The target is a bacterial Ig-like domain-containing protein from Bacillota, possibly a single domain of it.

Target sequence: MRKWISAAAVGMALMALVSCGKSDHFDPNTLEQSTVGELSSDVTMRLSQEEFRSVPSELSLVITNHTGEEYTYGSEYHLEVYLDDQWYILPAEEELYFTSIGVMLQPDGINSENIAPEEYREHLPAGHYRVVKEFYGAGGEITAAAEFSISE

Starting nanobody, numbered sequentially along the chain: QVQLQESGGGLVQAGGSLRLSCAASGGTVSDYNMGWFRQAPGKEREFVAASNPRLGLLYYADSVRGRFTISRDNAKNTVYLEMNSLKPEDTAVYYCAAASRDKLSLWLEDLYAFWGQGTQVTVSS

All structures and binding outcomes here are computed predictions, not measurements.

Between the starting nanobody and its S105T, L108I design, neither is predicted to bind better. In CDR3, Ser105 hydrogen-bonds to target Glu76 and rests on Tyr136; threonine trades these for a backbone hydrogen bond to Glu134. Ile108 covers target Tyr136 as the leucine does. The start remains the current lead.

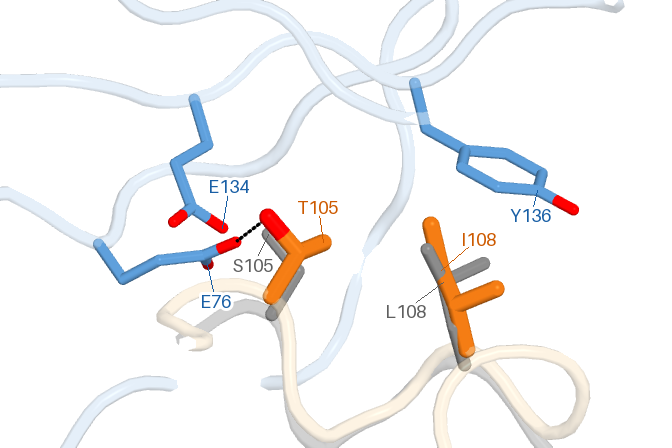
S105T and L108I beside target Glu76, Glu134 and Tyr136, with old side chains gray, new ones orange and target residues blue. Each close-up shows one of several predicted models, with close polar atoms joined by dashes; the description keeps to bonds found in a majority of the models.

Consider G56I with S105E: predicted affinity falls sharply, and the complex has no reliable placement. Gly56 in CDR2 normally pairs backbone to backbone with target Leu96. A glutamate at 105 would face target Glu76, so repulsion is plausible, but the branched isoleucine could also be responsible.

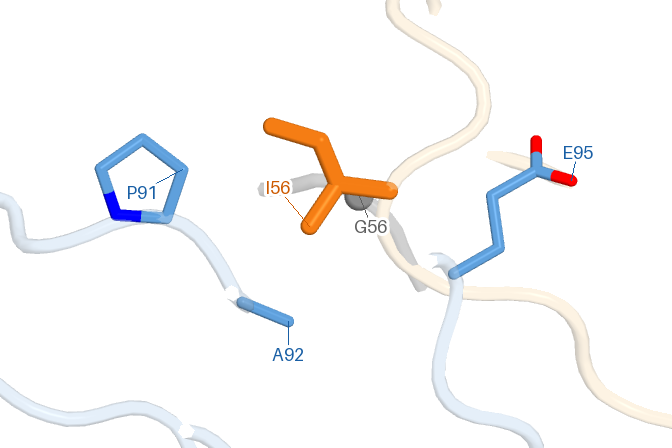
G56I laid onto the lead's pose, near target Pro91, Ala92 and Glu95.

R54K with Y59K is computed to be severely detrimental. The model cannot settle on a binding arrangement. In the lead's CDR2, Arg54 forms a salt bridge with target Glu32 and Tyr59 lies against Glu76. Lysines might seem suited to both acidic partners, so charge alone is evidently not enough.

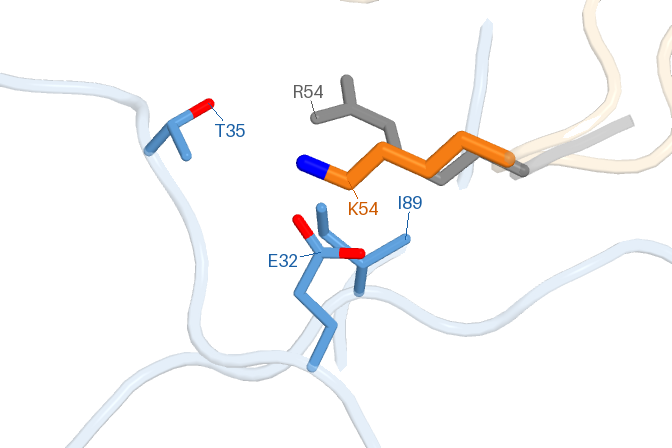
R54K laid onto the lead's pose, near target Glu32, Thr35 and Ile89.

In this model, R54H with L58Y leaves the binder worse off. His54 only grazes target Glu32 and Pro91, and the salt bridge is gone. Tyr58 keeps the leucine's packing on target Glu95 and Tyr97 and its backbone bonds to Leu96 and Phe98, which makes position 54 the likelier cause.

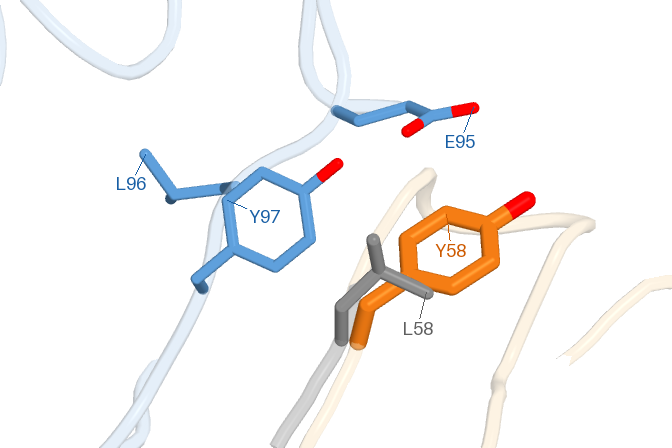
L58Y beside target Glu95, Leu96 and Tyr97.

With L104G and L111I in CDR3, predicted recognition matches the current lead's. Gly104 gives up packing on target Glu134 for a backbone hydrogen bond to Glu141, while Ile111 stays on Tyr136. The binder's Ser105 switches from Glu76 to Glu141, and its Lys103 loses a salt bridge to Glu141. This loop seems able to exchange partners cheaply.

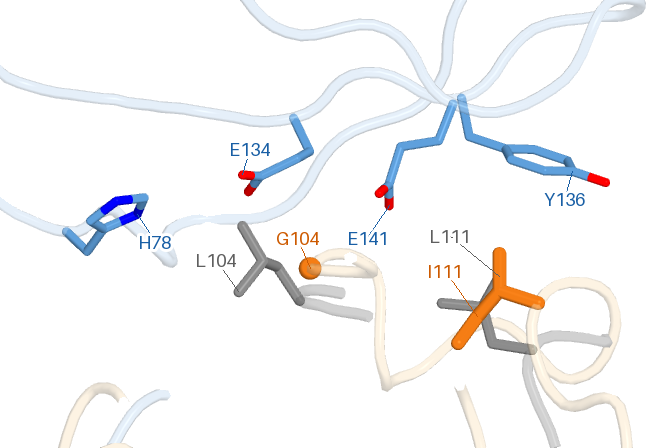
L104G and L111I among target His78, Glu134, Tyr136 and Glu141.

Of the current lead and the Y59H, K103Q design, the lead is the better predicted binder. His59 still touches target Glu76, but Gln103 cannot form the salt bridge and hardly reaches Glu141. The previous design lost that bridge harmlessly, so the smaller ring at 59 may matter, though the swaps are not separated.

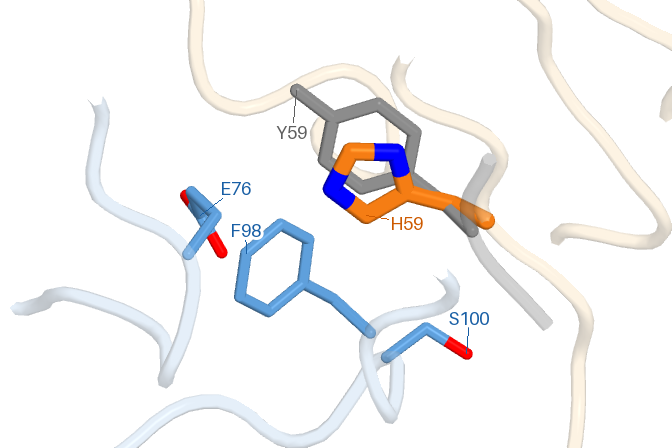
Y59H beside target Glu76, Phe98 and Ser100.

Take G56R with L57P: modelled affinity drops steeply, with no credible docking. The binder's Leu57 normally packs on target Leu96 and Phe98, between two residues that pair with the target's backbone. Proline would shrink that hydrophobic contact and could distort the paired strand.

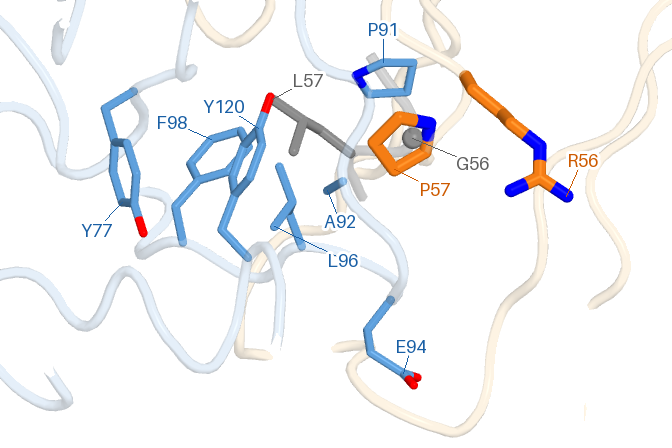
G56R and L57P near target Pro91, Glu94, Leu96 and Phe98.

The computed verdict on L57V is detrimental. Valine keeps target Phe98 but no longer reaches Leu96, and new packing of the binder's Arg54 on Ile89 does not compensate. This hydrophobic patch appears to need leucine's length.

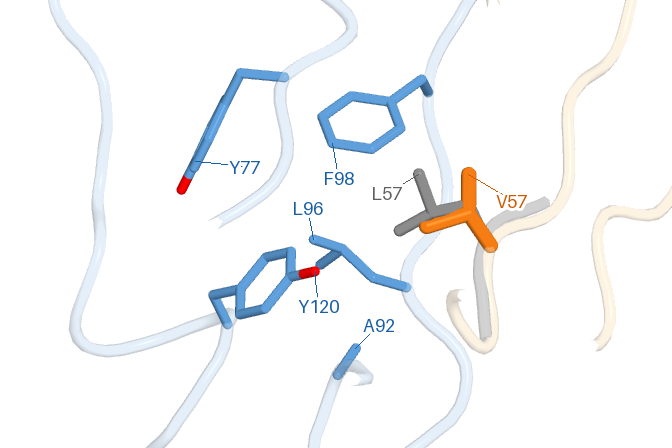
L57V beside target Leu96, Phe98 and Tyr120.

Y59M appears to leave modelled binding no better or worse. Methionine retains the contact with target Glu76 and adds Phe98 and Ser100, while the binder's Arg54 gains a hydrogen bond to Thr35. A long, neutral side chain can apparently replace the ring, but the extra contacts bring no gain, and tyrosine stays.

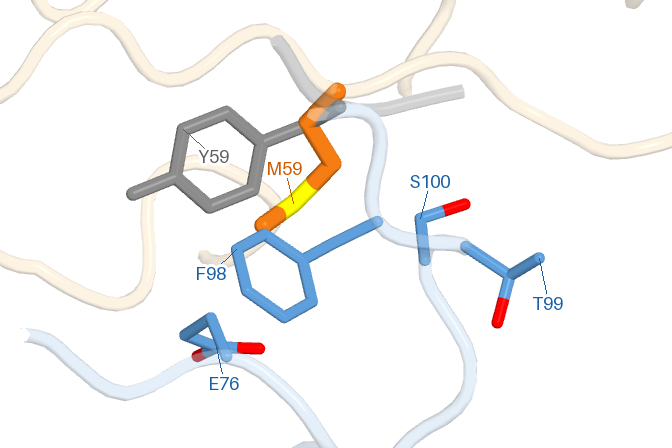
Y59M beside target Glu76, Phe98 and Ser100.

In the R54Y, L58I design, predicted recognition is poorer than the lead's. Tyr54 packs on target Glu32, Ile89 and Pro91 and hydrogen-bonds to the Glu32 backbone, but offers no charge. Ile58 preserves the leucine's contacts, so suspicion again falls on the lost salt bridge.

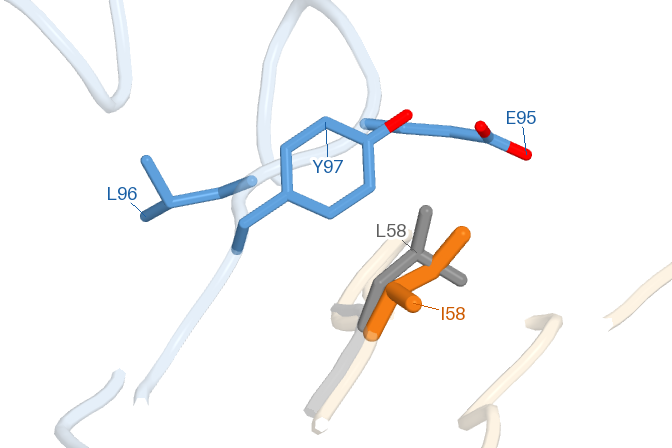
L58I beside target Glu95, Leu96 and Tyr97.

Set against R54L, the current lead is predicted to bind better. Leucine packs on target Glu32 and Ile89 without pairing with the carboxylate, and the binder's Trp107 loses touch with Gly74. This swap isolates position 54, and suggests that hydrophobic packing cannot replace the arginine's salt bridge.

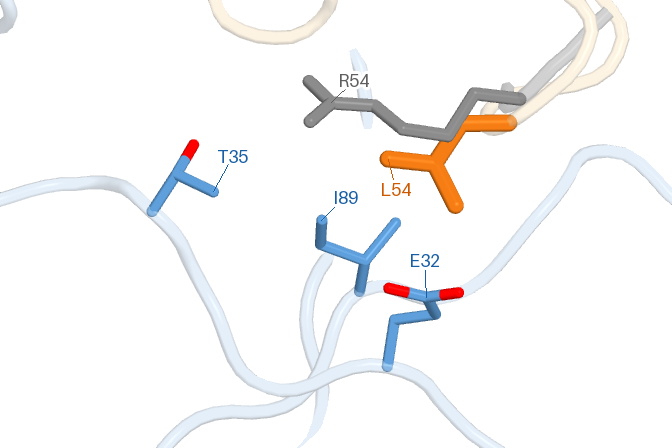
R54L beside target Glu32, Thr35 and Ile89.

Consider L111Y: predicted affinity is neither raised nor lowered. Tyrosine still packs on target Tyr136 and adds a hydrogen bond to Glu141, perhaps too exposed to water to count for much. Leucine is retained.

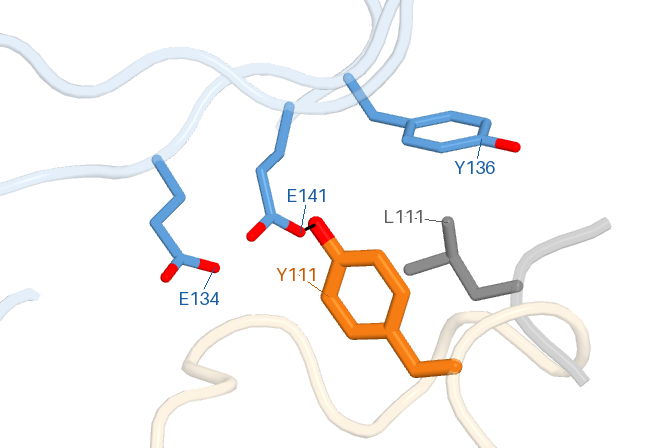
L111Y beside target Glu134, Tyr136 and Glu141.

L55F with S105K comes out strongly detrimental in the prediction, and no dependable complex forms. The lead's Leu55, in CDR2, rests on target His78 and bonds through its backbone to Ala92. Both replacements are bulkier, and either might crowd its site, even though lysine complements target Glu76 in charge.

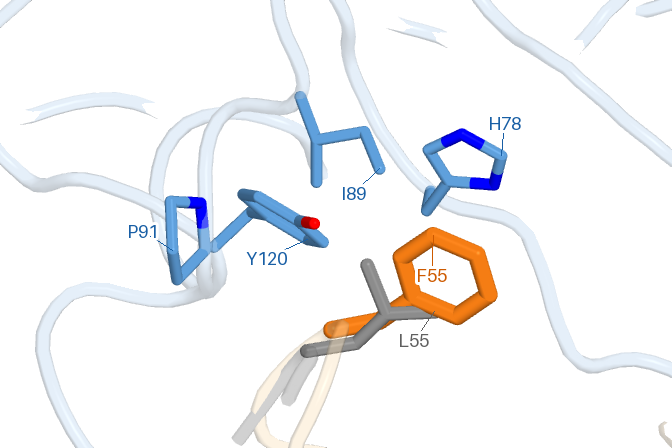
L55F near target His78, Ile89, Pro91 and Tyr120.

In this model, L58N with S105W makes a far worse binder, with no trustworthy placement. Asparagine puts a polar group where leucine packs on target Glu95 and Tyr97, and tryptophan may not fit between Glu76 and Tyr136. Each large residue at 105 has accompanied a collapse, though always with a second swap.

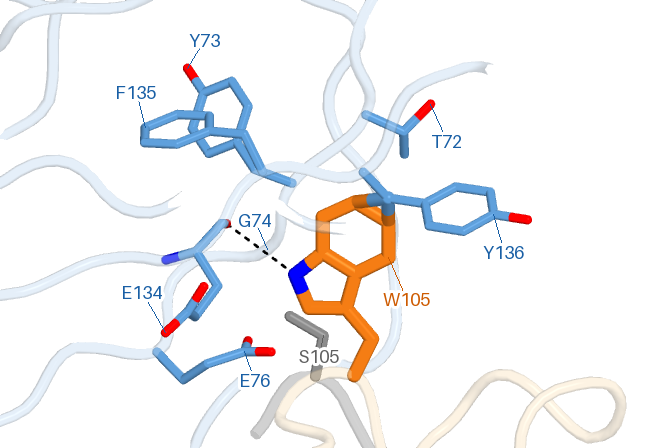
S105W among target Gly74, Glu76, Glu134 and Tyr136.

With R101I, predicted recognition equals the current lead's. Arg101 in CDR3 forms a salt bridge to target Glu32, whereas isoleucine makes no lasting contact. Of the binder's two arginines on that glutamate, Arg54 seems the important one. The lead is unchanged.

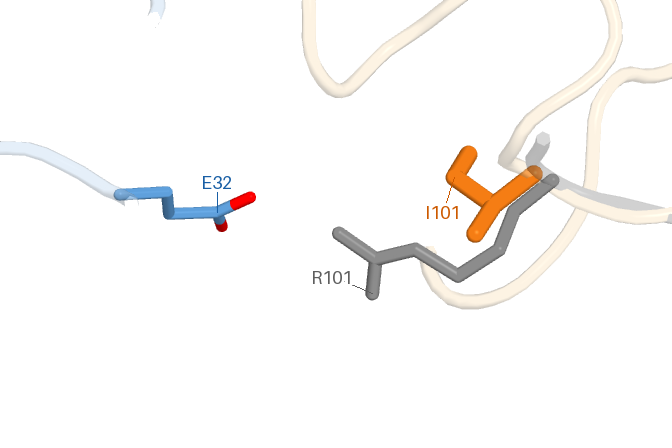
R101I near target Glu32.

Between the current lead and G56R, the new design is by far the better predicted binder. Arg56 keeps the backbone pairing with target Leu96 and lays its side chain against Glu94, in an acidic loop that plausibly welcomes positive charge. The binder loses Leu58's packing on Tyr97 and Tyr60's backbone bond to Phe98, yet this becomes the lead. The earlier collapse with G56R and L57P now points to the proline.

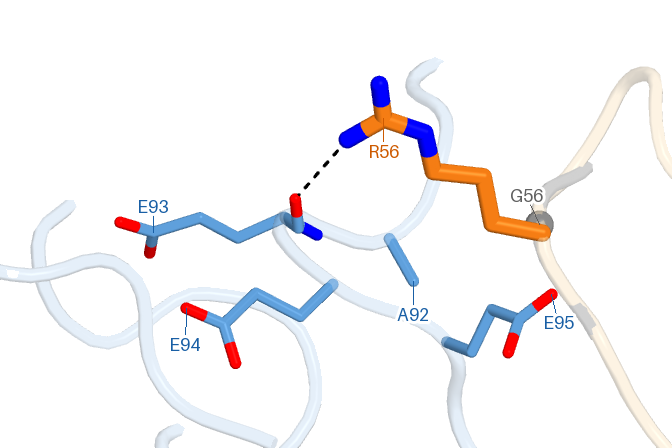
G56R beside target Ala92, Glu93, Glu94 and Glu95.

Take K103G with D110R, both in CDR3: predicted affinity rises. Gly103 gives up the salt bridge to target Glu141, while Arg110 hydrogen-bonds to the backbone of Gly137, where the aspartate had no stable contact. The binder's Asp102 also gains a hydrogen bond to Thr35. Removing a negative charge near an acidic surface may help, but neither swap can take the credit alone. Both are carried into the new lead.

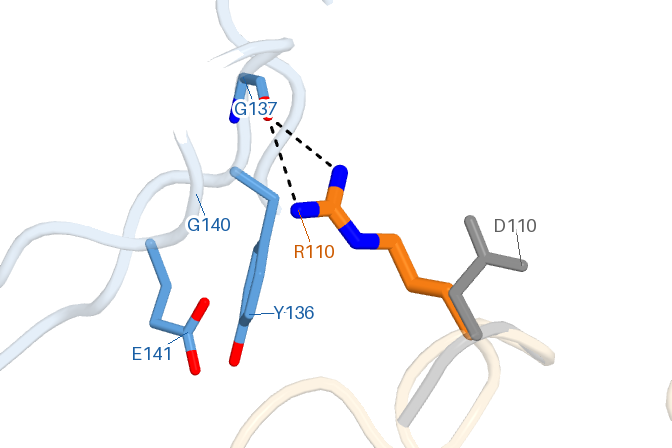
D110R beside target Tyr136, Gly137 and Glu141.

Y59D with S105T is computed to be detrimental. Asp59 keeps the tyrosine's contacts but brings a like charge close to target Glu76. Thr105 stays on Tyr136 while losing its hydrogen bonds, and the binder's Arg54 salt bridge and Arg110 hydrogen bond also go. Threonine was tolerated in an earlier pair, so repulsion at 59 is the likelier explanation.

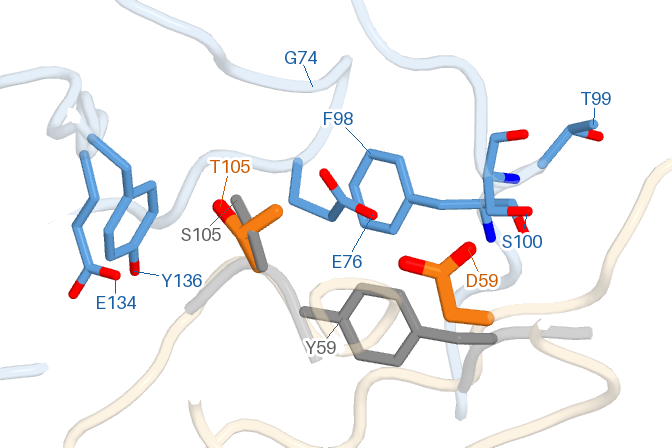
Y59D and S105T among target Glu76, Phe98, Ser100 and Tyr136.

The best design overall carries G56R, K103G and D110R, and is predicted to bind far better than the start, with a confidently modelled interface.

Final sequence: QVQLQESGGGLVQAGGSLRLSCAASGGTVSDYNMGWFRQAPGKEREFVAASNPRLRLLYYADSVRGRFTISRDNAKNTVYLEMNSLKPEDTAVYYCAAASRDGLSLWLERLYAFWGQGTQVTVSS

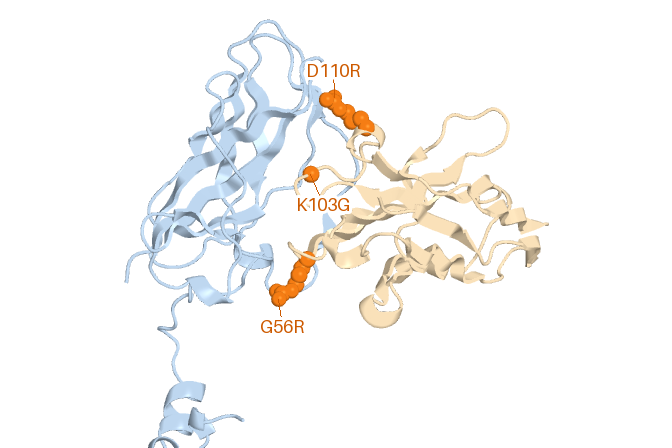
The final complex, with the target pale blue, the binder pale orange and the changed side chains as orange spheres.

The predictions favor a binder whose CDR2 pairs backbone to backbone with target Ala92, Leu96 and Phe98. Along that stretch they favor arginine at 54 for Glu32, leucine's reach at 57, and a sizeable neutral residue such as tyrosine or methionine at 59. Arginine at 56 gives the clearest gain; in the final model it hydrogen-bonds to the backbone of target Ala92 and Glu93.

In CDR3, the favored arrangement keeps a small polar residue at 105, hydrophobic side chains at 108 and 111 over target Tyr136, and Gly103 together with Arg110. Trp107, never swapped, packs broadly and hydrogen-bonds to target Glu76. The binder's salt bridges from 101 and 103 look dispensable.

The models argue against replacing Arg54 or shortening Leu57. With less certainty, since these swaps came in pairs, they also disfavor proline in the paired strand, bulk at 105 and acidic side chains facing target Glu76.